# Refining a nanobody against a KTSC domain-containing protein

The target is a KTSC domain-containing protein from Hyphomicrobiales.

Target sequence: MSQAIIIEISGTTAGIIVGSPGNFRFFSSEPAFDRLDGRTFHSAEQARRTAAAHRTAQAPRKDARKAA

Starting nanobody, numbered sequentially along its chain: QVQLQESGGGLVQAGGSLRLSCAASGFTVSRFLNGWYRQAPGKEREFVAAIKPNGSTNYADSVKGRFTISRDNAKNTVYLQMNSLKPEDTAVYYCAAWDLYSPGIPRYWGQGTQVTVSS

All structures and binding outcomes here are computer predictions, not measurements.

## Trial 1

Is a gain, a loss or no change predicted from the binder swaps S56->L/W98->D/L100->F/Y101->F?

Result: A large loss. Binder W98 lies against target I16 and V18, and binder L100 and Y101 against target S29; the variant has no reliable pose. Placing aspartate on a hydrophobic patch is a likely cost. The starting design remains the current lead.

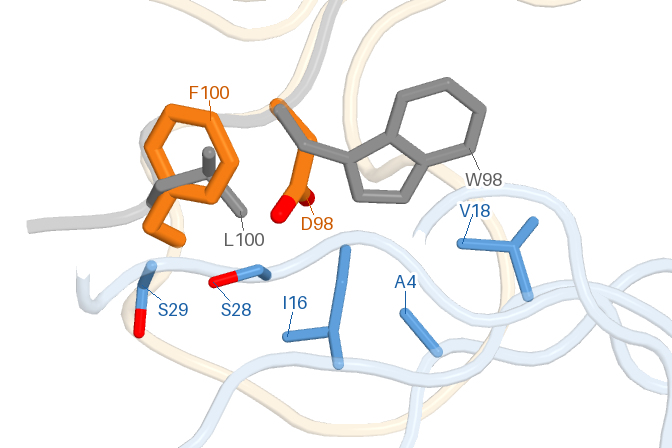
L100->F/W98->D overlaid on the lead's pose near target I16, V18 and S29, with old side chains gray, new ones orange and target residues blue. Throughout, dashed lines are the polar contacts of just the one model drawn; some don't hold up in repeat predictions, and the text doesn't count them.

## Trial 2

Could L100->H/G104->F cost the binder some of its grip?

Result: Yes, the predicted grip loosens sharply. Binder L100 meets target S29, and binder G104 grazes target I6. The variant cannot be placed confidently; histidine may be too polar, or losing glycine may strain the CDR3 loop.

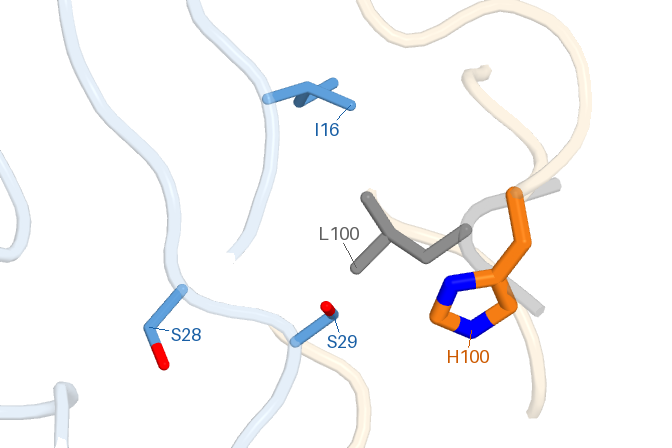
L100->H overlaid on the lead's pose, near target I16 and S29.

## Trial 3

Does K52->L/N58->D/W98->Y/I105->V weaken predicted binding?

Result: Yes, greatly, and no clear pose survives. Binder K52 forms salt bridges with target D34 and D37 and a hydrogen bond to the target's S28 backbone. Leucine can do neither, and aspartate at 58 adds negative charge nearby. The smaller residues at 98 and 105 may also cover target I16 less well.

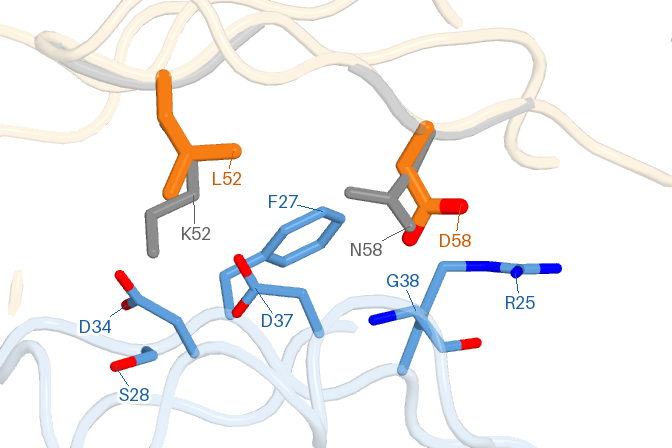
N58->D/K52->L overlaid on the lead's pose, near target F27, D34 and D37.

## Trial 4

Assume W98->I/L100->I is introduced. Is binding predicted to drop?

Result: Yes, it drops, and the pose becomes uncertain. Both positions stay hydrophobic, so shape probably matters: isoleucine may not replace a broad ring over target I16 and V18.

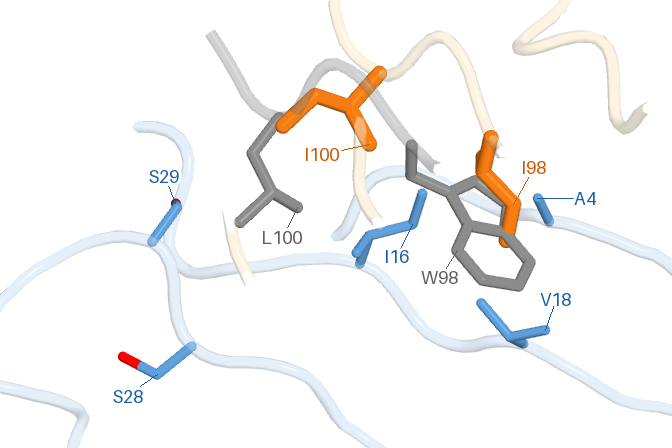
W98->I/L100->I beside target I16, V18 and S29.

## Trial 5

Gain, loss or no change from L33->D/L100->S?

Result: A large predicted loss. The two binder leucines rest on target F27 and S29, respectively. Their short, polar replacements offer little nonpolar surface, which may explain why no dependable pose emerges.

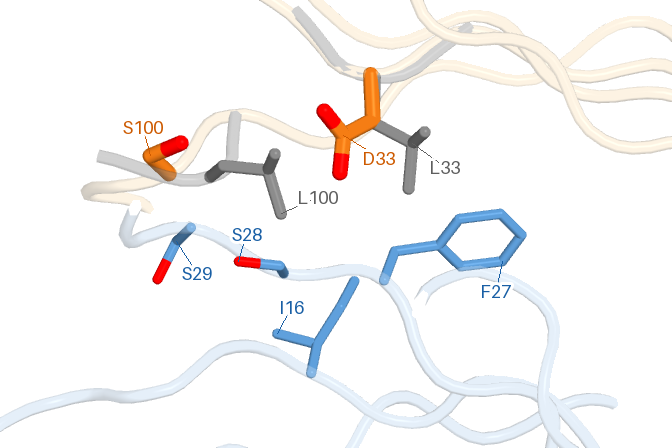
L100->S/L33->D overlaid on the lead's pose, near target F27 and S29.

## Trial 6

Could S56->D/N58->F/D99->Y/R107->D loosen the binder's hold?

Result: Yes, the modelled hold is far weaker, with no settled pose. Binder S56 just reaches target D37, so aspartate there probably meets repulsion. Binder N58 lies on target F27, while binder D99 and R107 contribute little contact; the swaps' effects cannot be separated.

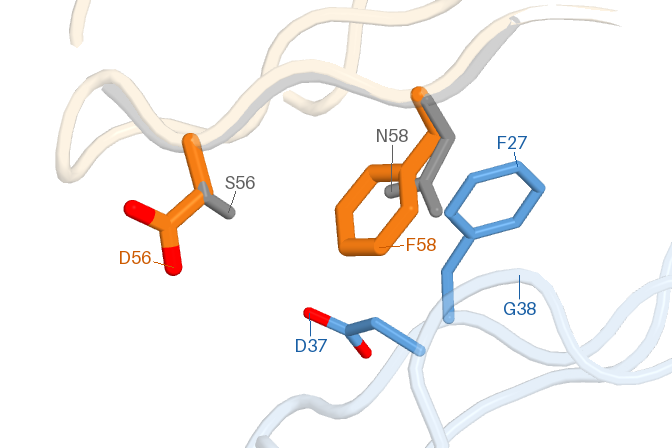
N58->F/S56->D overlaid on the lead's pose, near target F27 and D37.

## Trial 7

Does W98->L/L100->N/G104->M/I105->L weaken binding?

Result: Yes, predicted binding falls steeply. Binder W98 and I105 together cover target I6, I16 and V18. The variant's placement is unclear, but losing a ring and adding polar asparagine plausibly spoils the fit to this patch.

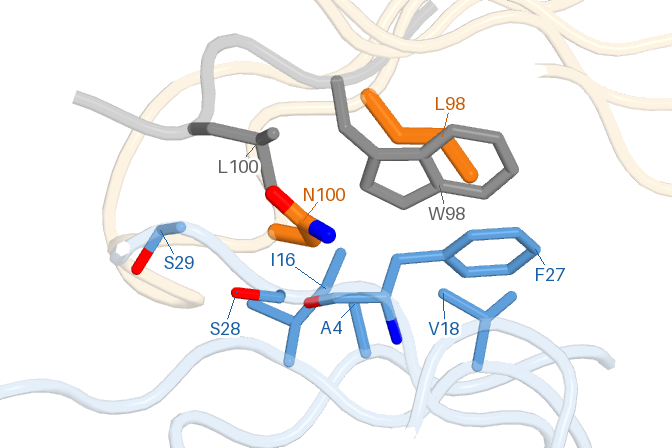
W98->L/L100->N overlaid on the lead's pose, near target I16, V18 and S29.

## Trial 8

Assume S56->R/W98->F/D99->Y/L100->I is introduced. Is binding predicted to drop?

Result: No, it is predicted to rise greatly, and this variant becomes the current lead. Where serine only brushed target D37, binder R56 forms salt bridges with target D34 and D37. Binder F98 keeps a ring on target I16 and V18 and also reaches A4. Binder I100 sits against target I16, and its backbone hydrogen-bonds to target S29. Binder Y99 makes only glancing contact.

Elsewhere, binder K52 and N58 gain hydrogen bonds to target S28 and R25, respectively. Binder I105 leaves target I6 and I16, while binder P103 settles onto target I6. Better charge pairing and a snugger hydrophobic fit are plausible causes, though no single swap can take the credit.

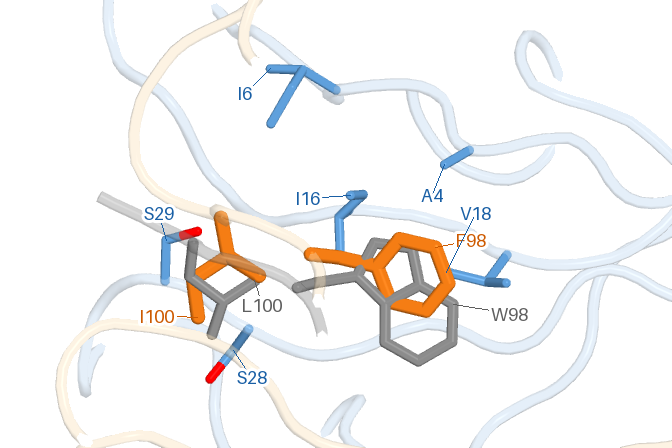
L100->I/W98->F beside target A4, I16, V18 and S29.

## Trial 9

Gain, loss or no change from R56->D/N58->F/F98->W/I100->L?

Result: A large predicted loss, with no trustworthy pose. Positions 98 and 100 merely revert to their starting residues, but binder 56 reverses its charge beside target D34 and D37, probably turning attraction into repulsion. Phenylalanine at 58 also cannot hydrogen-bond to target R25.

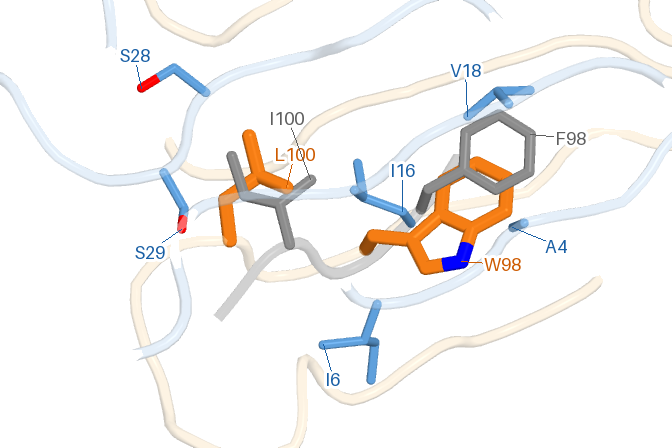
I100->L/F98->W beside target A4, I16, V18 and S29.

## Trial 10

Could N58->D/Y59->P/S102->R/P103->Y cost the binder some grip?

Result: Yes, much of its predicted grip. Binder N58 contacts target R25 and F27, and binder P103 contacts target I6. With the new pose unresolved, contacts cannot identify the cause; adding one proline and removing another may distort the backbone.

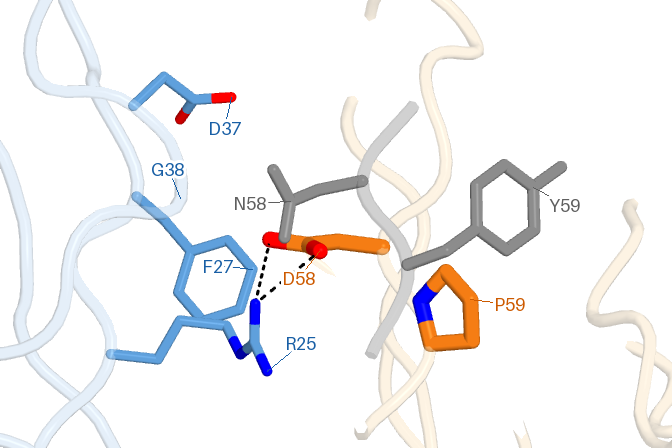
N58->D/Y59->P beside target R25, F27 and D37.

## Trial 11

Does A50->F/I100->N weaken computed binding?

Result: Yes, severely, leaving no convincing pose. The binder's small A50 fits against target F27, where a ring may not have room. Asparagine at 100 probably suits target I16 less well than isoleucine does.

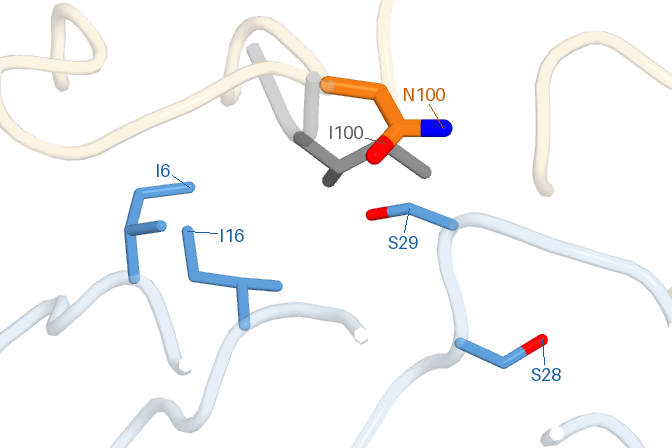
I100->N overlaid on the lead's pose, near target I16 and S29.

## Trial 12

Suppose N58->Y/P103->K is made. Is binding predicted to drop?

Result: Yes, by a wide margin, despite new polar contacts. Binder Y58 hydrogen-bonds to target D37 instead of R25, and binder K103 trades packing on target I6 for a salt bridge with target E8. Binder K52 and R56 also lose packing against target D37 and D34, respectively. The new bonds may not repay the lost packing.

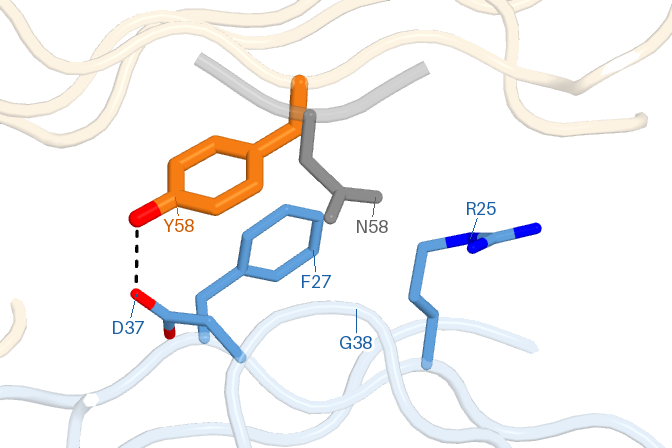
N58->Y beside target R25, F27 and D37.

## Trial 13

Gain, loss or no change from K52->E/S102->G?

Result: A large predicted loss, without a reliable pose. Binder S102 only skims the target, so suspicion falls on position 52, where glutamate would face target D34 and D37, the acids that lysine pairs with.

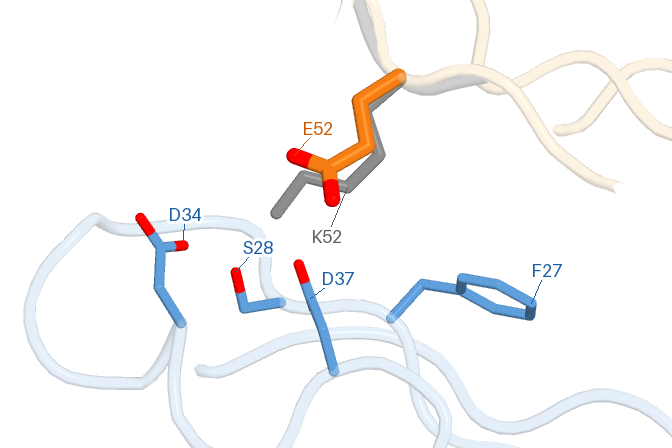
K52->E overlaid on the lead's pose, near target S28, D34 and D37.

## Trial 14

Could R56->D/I100->V loosen the binder's grip?

Result: Yes, the predicted grip slackens greatly, and the pose is uncertain. Aspartate at 56 again cannot keep the salt bridges to target D34 and D37. The shorter valine may also reach target I16 less well.

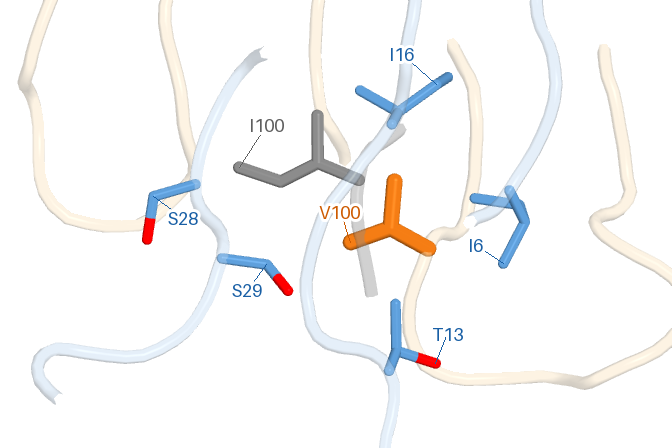
I100->V beside target I6, I16 and S29.

## Trial 15

Does N58->L/R107->T weaken binding?

Result: No, it strengthens predicted binding, and both swaps join the current lead. Binder L58 gives up the hydrogen bond to target R25 but lies against both target F27 and D37. Binder K52 loses its packing on target D37, and binder T107 only grazes target A4, where arginine packed. Leucine's nonpolar surface may suit the target's F27 ring, although neither swap is tested alone.

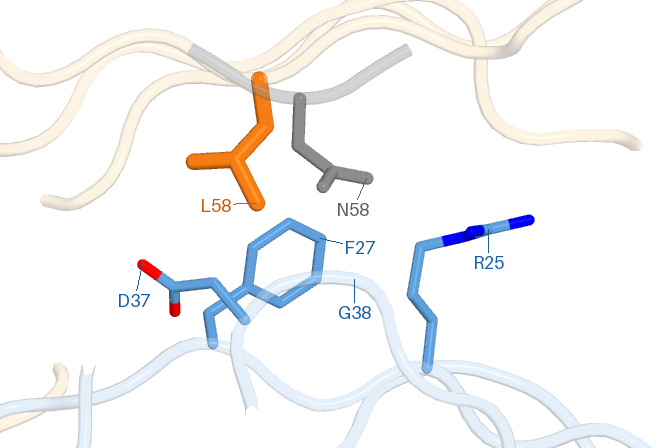
N58->L beside target R25, F27 and D37.

## Trial 16

Assume L33->V/A50->F/R56->W/L58->K is introduced. Is binding expected to drop?

Result: Yes, steeply, with no clear pose. Binder L33, A50 and L58 all touch target F27, so changing them together probably disrupts the fit around that ring. Tryptophan at 56 also cannot form the salt bridge to target D37.

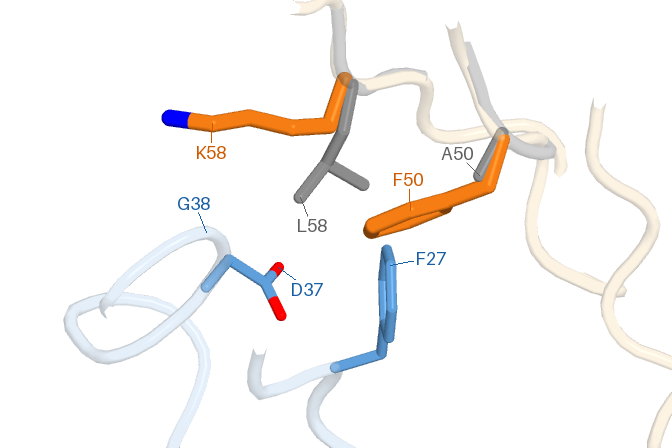
L58->K/A50->F overlaid on the lead's pose, near target F27 and D37.

## Trial 17

Gain, loss or no change from Y99->F/S102->K?

Result: A large predicted loss, and the variant cannot be placed reliably. Binder Y99 only brushes target I6 and I16, and binder S102 only brushes target I6 and T13, so the contacts do not explain this result.

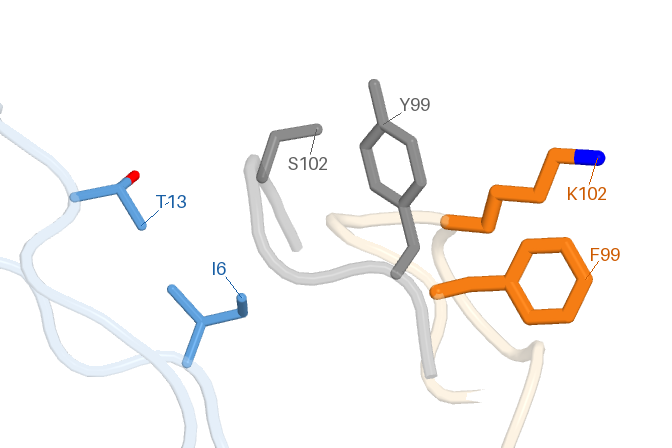
Y99->F/S102->K overlaid on the lead's pose, near target I6 and T13.

## What this target wants from a binder

The best design comes from trial 15. It carries S56->R/N58->L/W98->F/D99->Y/L100->I/R107->T and is predicted to bind far better than the start, with a confidently modelled interface.

Final sequence: QVQLQESGGGLVQAGGSLRLSCAASGFTVSRFLNGWYRQAPGKEREFVAAIKPNGRTLYADSVKGRFTISRDNAKNTVYLQMNSLKPEDTAVYYCAAFYIYSPGIPTYWGQGTQVTVSS

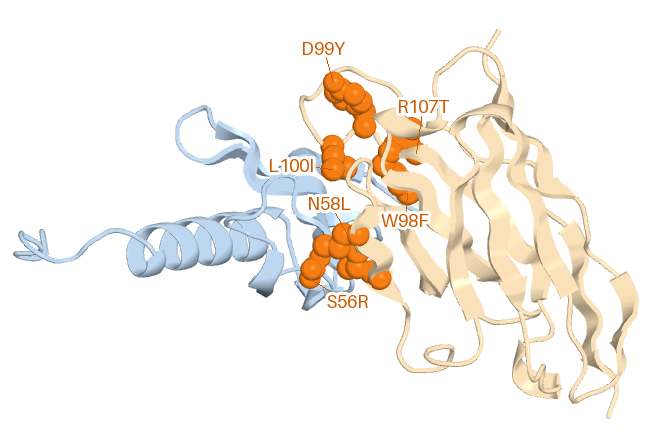
The final complex, with the target pale blue, the binder pale orange and side chains that differ from the start as orange spheres.

The predictions favor positive side chains, binder K52 and R56, facing target D34 and D37. Around target F27 they favor a nonpolar cradle of binder L33, F47, L58 and a small A50.

On the target's hydrophobic strands, they favor aromatic binder F98 against A4 and V18, supported by binder Y37, with aliphatic binder I100 on target I16 and binder P103 on target I6. Binder I100 and Y101 also rest on target S29, and their backbones hydrogen-bond to target S29 and T13, respectively.

The predictions disfavor acidic residues at binder 52, 56 or 58, aromatic rings at 50 or 58, nonaromatic residues at 98 and polar ones at 33 or 100. Even lightly touching positions such as 99 and 102 deserve caution. Because every trial combines swaps, these preferences remain inferences.